User: How can a small protein grip a site that combines an exposed strand, whose backbone needs hydrogen-bond partners, with greasy side chains lying among charged ones? My target is a HAD-IIB family hydrolase from Bacilli, possibly one domain of it, and my binder is a 92-residue minibinder.

Target: MKFVFDLDGTICFNGGPVSPRMMNYLKELSVDHEIIFASARPIRDLLPVIDPYFYGHTLIGGNGALISQQTKISKIASFSQSDTQTLLYLIEKYQATYLIDSEWNYAYTGTDTHPIKLGLDPLKQAQLVYVNELTSIVKVLILTAEVVH

Starting binder: MSEFKKIDDDDPEVYEYETDDNKFLIFIIKNDDGSYSVSINKYEDDIALLRIFVSPNGDIELTPSEGAAEILSKAPNLIKIAADVIRAIYNR

Structure prediction before any mutation:
Amino acid sequence: MKFVFDLDGTICFNGGPVSPRMMNYLKELSVDHEIIFASARPIRDLLPVIDPYFYGHTLIGGNGALISQQTKISKIASFSQSDTQTLLYLIEKYQATYLIDSEWNYAYTGTDTHPIKLGLDPLKQAQLVYVNELTSIVKVLILTAEVVH
Amino acid sequence: MSEFKKIDDDDPEVYEYETDDNKFLIFIIKNDDGSYSVSINKYEDDIALLRIFVSPNGDIELTPSEGAAEILSKAPNLIKIAADVIRAIYNR
Repeated sequence: MKFVFDLDGTICFNGGPVSPRMMNYLKELSVDHEIIFASARPIRDLLPVIDPYFYGHTLIGGNGALISQQTKISKIASFSQSDTQTLLYLIEKYQATYLIDSEWNYAYTGTDTHPIKLGLDPLKQAQLVYVNELTSIVKVLILTAEVVH
Repeated sequence: MSEFKKIDDDDPEVYEYETDDNKFLIFIIKNDDGSYSVSINKYEDDIALLRIFVSPNGDIELTPSEGAAEILSKAPNLIKIAADVIRAIYNR
């Protein structure tokens, strides 16, 4: 039987790692059942929240835009080049800051102290790059907290 | 906008959006915390193309859906449609 666990609102306390007790229960459950984790987080930010025992299991990230199976990340959906160009035009027009995710790496133009940046890539295994260096675009966050719209 | 046609006033609100070549369904949900969840779907089979989340403070999250991978080369201007929807939300 397959069990899908949503990390964003069920088993993660305050956005932190799943407790060791819960992970041990899920390991026991995994003997007879398939355990799948799902999150709005890209796979990069999902992995630190779960026990490495599950890294080879099915993981669904980026709200379904990314899937990891047997530790291999595949994109399910990404923005077209033309939609990306339209998006970047609007970002520049409105002078917005952003976090843009590819399969693993990211582009970020906010401050180093922003809560989004502080929680980004906790294992420090990805690279901050320019948006034109991303292989694909699977999630876009526009940060308007300081900008009156 | 003249391009939106509201077809359901209940929760969720539902709109048709028509371009020269394509027709879309747009679903808008106002969540209890004041955020908005939006889905832009292909009209013909109701497959999701783009999901939009607007936080109460105005941050915007855009996530392409599985249908978008098949359609993006043929379906122009999903981001333009998203911009129109977001503008409508901000004007509420």

Advisor: The starting design pairs strands: binder I60 and L62, on strand 6, form backbone hydrogen bonds with target I142 and V140. Binder E61 makes a salt bridge with target K139, while I79, on the binder's helix, rests against target F79, D83, T86 and L87. All structures and binding outcomes here are computer predictions rather than measurements.

User: What does P64I/L72I/A83G do to the binder?

Advisor: The modelled interaction gets weaker, so the start remains the running best. Binder I64 meets the same target residues as the proline, A77, S78, F79 and V138, but loop residue 72 leaves target S80, and helix residue 83 no longer grazes target L90. Binder I60 and L62 also lose packing, suggesting a poorer strand fit, though no single mutation can be blamed.

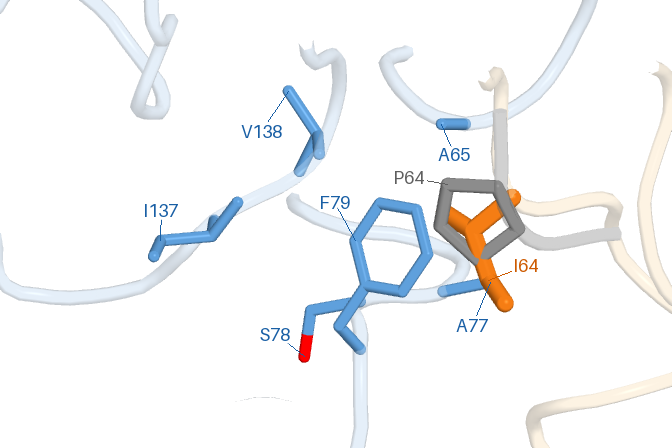
P64I beside target A77, S78, F79 and V138, with the old side chain gray, the new one orange and target residues blue. Each close-up shows one of several predicted models, with close polar atoms joined by dashes; the description keeps to bonds found in a majority of the models.

User: What about S65Q?

Advisor: This variant is expected to be a stronger binder and becomes the running best. The loop serine only brushes target A77, whereas glutamine hydrogen-bonds to the backbone of target N63, probably thanks to its longer reach.

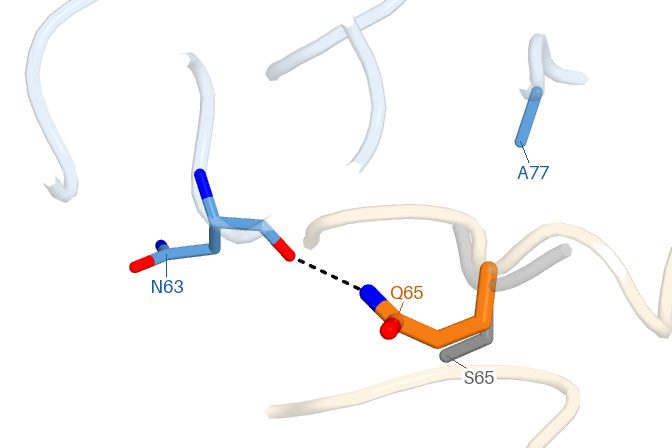
S65Q with target N63 and A77.

User: And adding P76E/I79E?

Advisor: The modelled interaction weakens, and both are dropped. Binder loop residue 76 loses its faint touch on target D83. Binder E79 leaves the isoleucine's patch for target L90 and Y94, forming a salt bridge with target K93, while binder E61 and Q65 lose their bonds to target N63. The new contacts apparently fail to repay those lost.

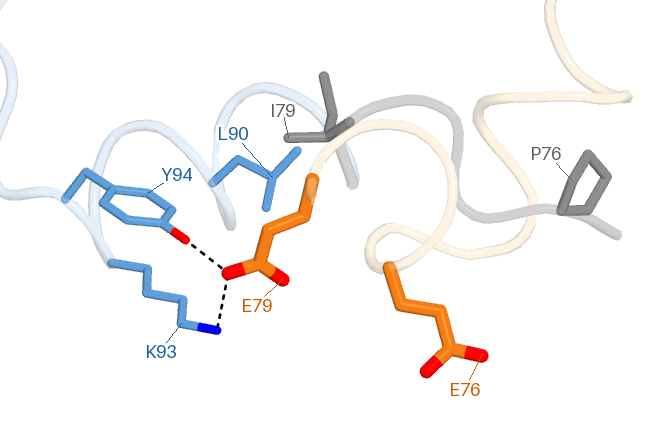
P76E/I79E near target L90, K93 and Y94, with the old binder laid onto the new pose.

User: How does L78A/I79V fare?

Advisor: It is expected to be a weaker binder and is set aside. In the binder's helix, L78 has no stable contact and alanine merely grazes target D83. Binder V79 keeps target D83, T86 and L87 but misses F79, so its shorter reach may contribute.

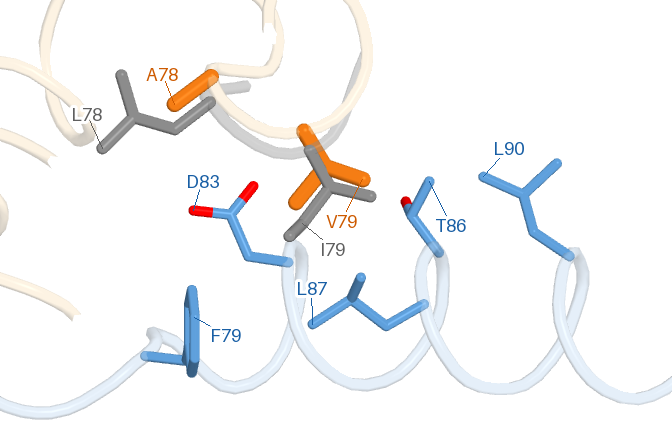
L78A/I79V with target F79, D83, T86, L87 and L90.

User: What happens with A83V/Y90A?

Advisor: The modelled interaction gets stronger, and both join S65Q in the running best. Neither new helix residue holds a steady target contact, so the effect looks indirect. The binder's loop now hydrogen-bonds to target D83 through the backbones of E70, I71 and L72, a good chemical match for a carboxylate. That may outweigh binder Q65 losing its bond and binder I79 leaving target F79 and D83.

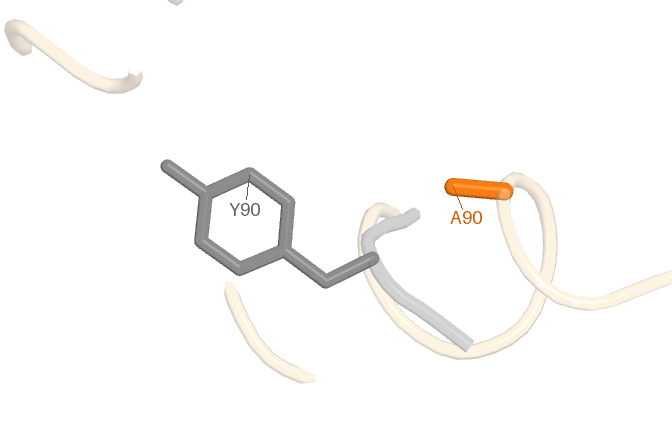
Y90A, with the old binder laid onto the new pose and no target residue close enough to draw.

User: What about E61K/P64Q/L72F?

Advisor: A far weaker binder is expected, so the running best stands. The variant cannot be placed reliably, leaving its contacts unknown. Lysine would turn the salt bridge with target K139 into repulsion, glutamine would bring a polar group toward target F79 and V138, and phenylalanine might crowd target T86 and L87. Any of these could matter.

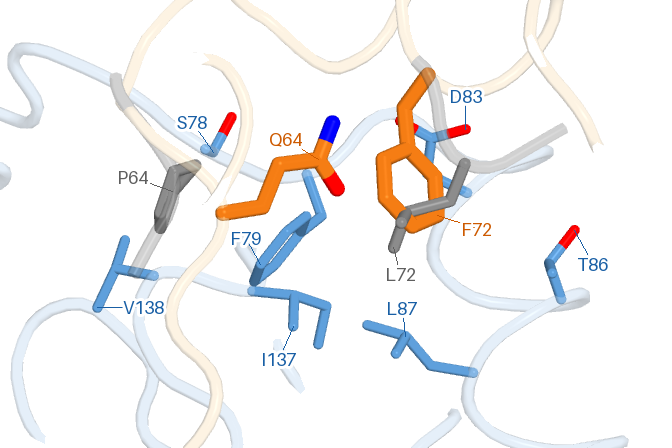
P64Q and L72F, laid onto the earlier design's pose, near target F79, D83, T86, L87 and V138.

User: And L62V/Q65L?

Advisor: The modelled interaction gets much weaker, and neither is kept. Binder L62 nestles among target F79, L87, V140 and I142; valine preserves the backbone pairing but packs only against target F79. In the binder's loop, residue 65 loses just a glancing contact with target A77, making an underfilled hydrophobic patch the likelier cause.

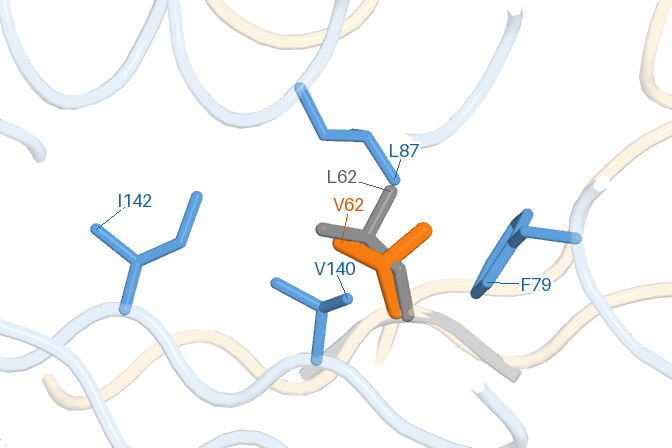
L62V among target F79, L87, V140 and I142.

User: What does R51T/L62E/E70Q give?

Advisor: This one is expected to be a far weaker binder and is discarded. No trustworthy arrangement of the complex emerges. Beforehand, binder R51 has no steady contact and binder E70 bonds to target D83 through its backbone, so suspicion falls on L62E, which would bury a charge among hydrophobic groups.

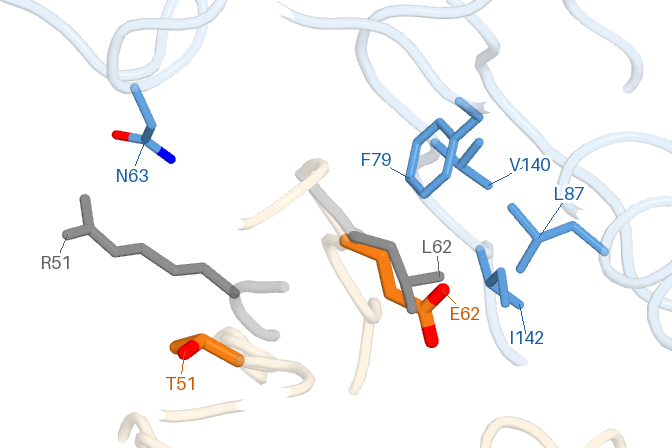
L62E and R51T with target N63, F79, L87, V140 and I142.

User: And R51H alone?

Advisor: The modelled interaction is essentially unchanged, and arginine stays. Neither side chain, on binder strand 5, engages the target steadily.

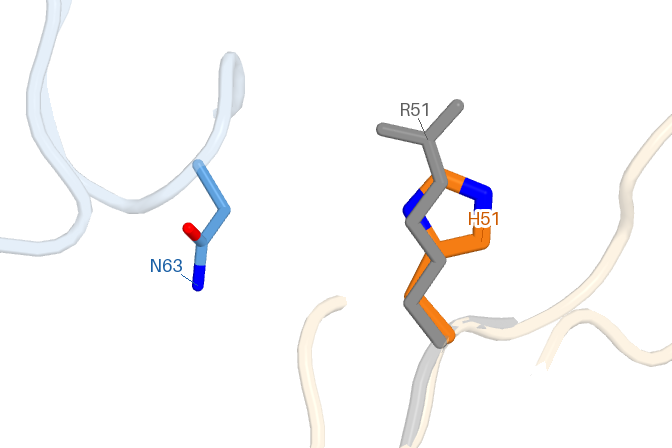
R51H near target N63.

User: How about D59Q/E66D/I71W?

Advisor: A weaker binder is expected, so none is carried forward. On strand 6, binder Q59 still lies against target L143 but trades a hydrogen bond to the target's T144 backbone for one to its H114. Binder D66 keeps touching target I76. Binder W71 has no stable contact, and loop residues 70 to 72 lose their bonds to target D83, a plausible cost.

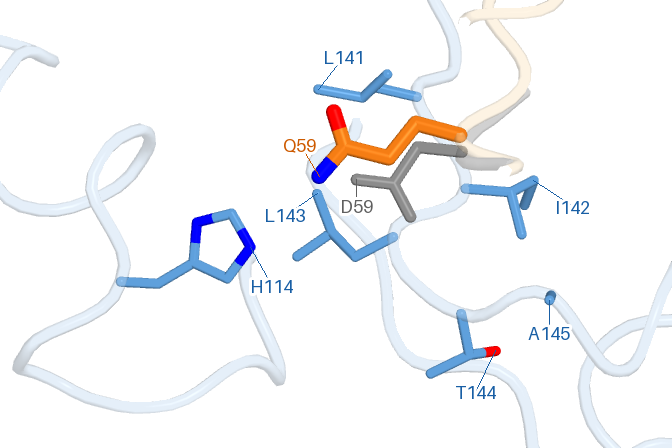
D59Q with target H114, L143 and T144.

User: What does P64I do by itself?

Advisor: It makes the modelled interaction far weaker, so proline stays. Isoleucine again touches target A77, S78, F79 and V138, yet binder L62 loses target F79 and I142, and binder T63 loses its hydrogen bond to target N63. Proline's ring restricts the backbone and may hold the strand in a shape that suits its neighbours.

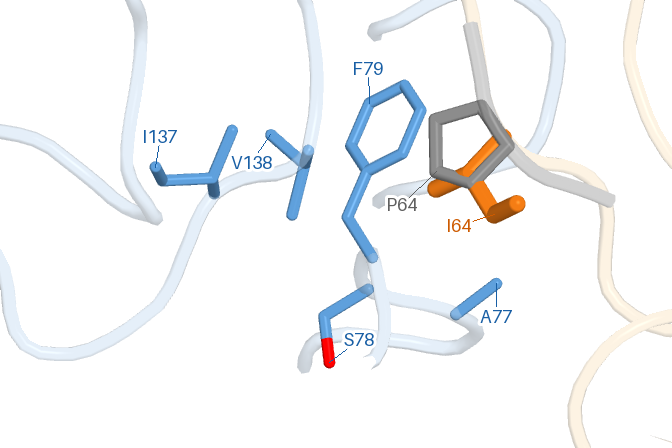
P64I against target A77, S78, F79, I137 and V138.

User: And R51N/I60V/E66H?

Advisor: The variant is expected to be a weaker binder and is not adopted. The mutated residues' contacts do not explain this: binder N51 stays uninvolved, V60 still pairs with target I142, and H66 still meets target I76. Elsewhere, binder I79 gains packing while binder L62, T63 and E70 lose contacts.

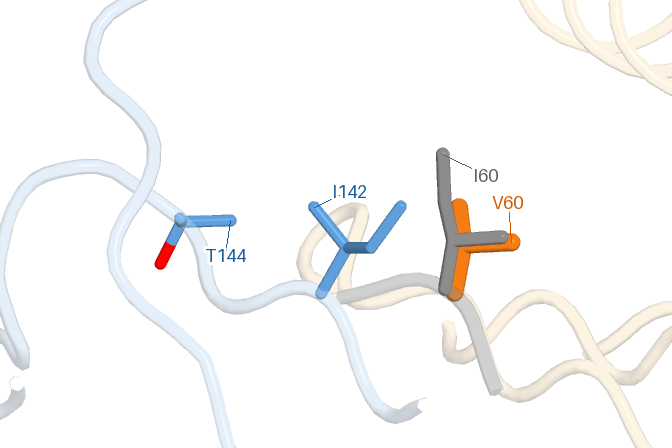
I60V beside target I142 and T144.

User: What about E66D alone?

Advisor: The modelled interaction gets weaker, leaving the running best as it is. Both acids lie against target I76, but with the shorter one, binder residues 70 to 72 release target D83. Gains at binder Q65 and I79 apparently do not compensate. The similar loss in D59Q/E66D/I71W therefore need not come from tryptophan.

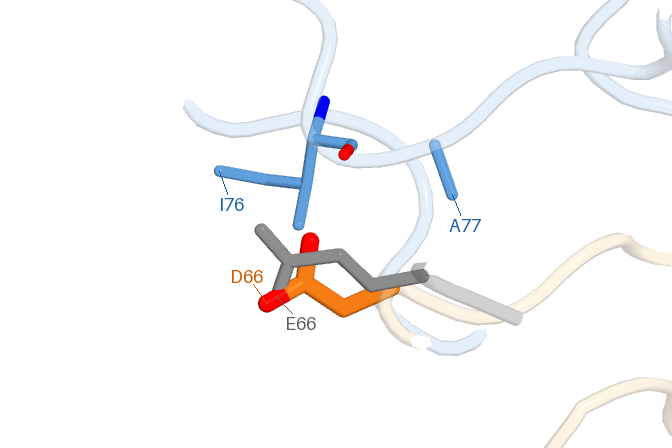
E66D with target I76 and A77.

User: How does D11A/D59M/E66K turn out?

Advisor: It is expected to be a stronger binder and becomes the running best. Binder M59 gives up the hydrogen bond to target T144 but reaches target I116 as well as L143, hydrophobic partners that suit methionine. Binder K66 only skims target I76 and A77, and binder loop position 11 has no steady contact either way. Packing against target I142 passes from binder L62 to I60, and L62 also leaves target F79. Methionine is a plausible contributor, but no variant isolates it.

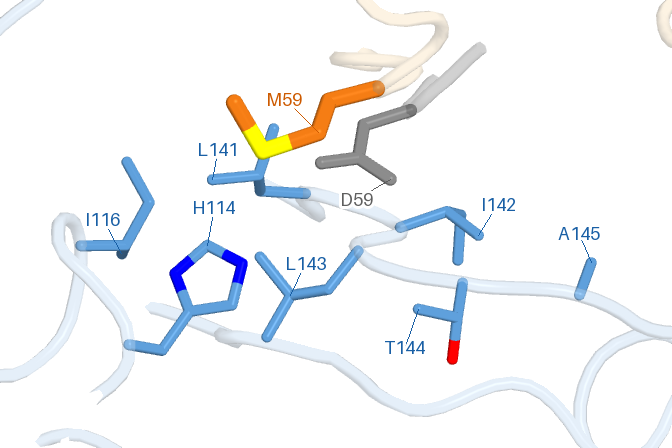
D59M with target H114, I116, L143 and T144.

User: And L49V/T63S/L72A?

Advisor: The modelled interaction stays about level, so these are not retained. Position 49, on binder strand 5, remains without stable contact, and binder S63 keeps threonine's hydrogen bond to target N63. Binder A72 loses leucine's hold on target F79, D83, T86 and L87. New bonds from binder Q65 and N77 to the backbones of target N63 and S82 may offset that.

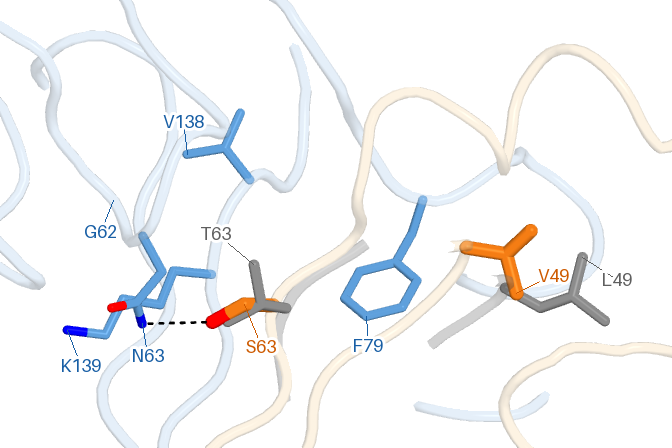
T63S and L49V with target G62, N63, F79, V138 and K139.

User: Which design is best overall?

Advisor: The one carrying D11A/D59M/S65Q/E66K/A83V/Y90A. It is expected to be a far stronger binder than the start, and its interface is predicted with confidence.

Its sequence: MSEFKKIDDDAPEVYEYETDDNKFLIFIIKNDDGSYSVSINKYEDDIALLRIFVSPNGMIELTPQKGAAEILSKAPNLIKIAVDVIRAIANR

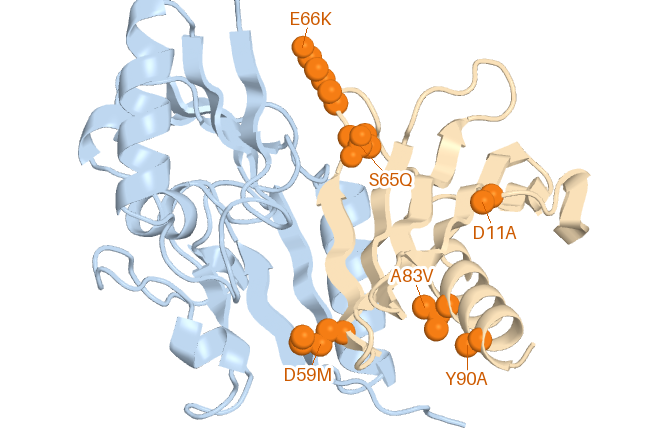
The whole final complex, with the target pale blue, the binder pale orange and side chains that differ from the start as orange spheres.

User: What does this target want from a binder?

Advisor: The predictions favor a strand that pairs with target V140 and I142 through binder L62 and I60, with leucine's hydrophobic reach at 62 and proline at 64 beside target F79 and V138. The best design also offers an acid at 61 for target K139, a small hydroxyl side chain at 63 for target N63, and methionine at 59 for target I116 and L143, though these positions change only in combinations.

They also favor a binder loop at 70 to 72 that presents its backbone to target D83, an arrangement that seems sensitive to mutations elsewhere. Binder L72 adds packing but can be replaced in at least one combination. The clearest things to avoid are P64I and E66D, each unfavorable alone. Combined variants also argue against shrinking or charging binder positions 62 and 79, and against placing a positive charge opposite target K139.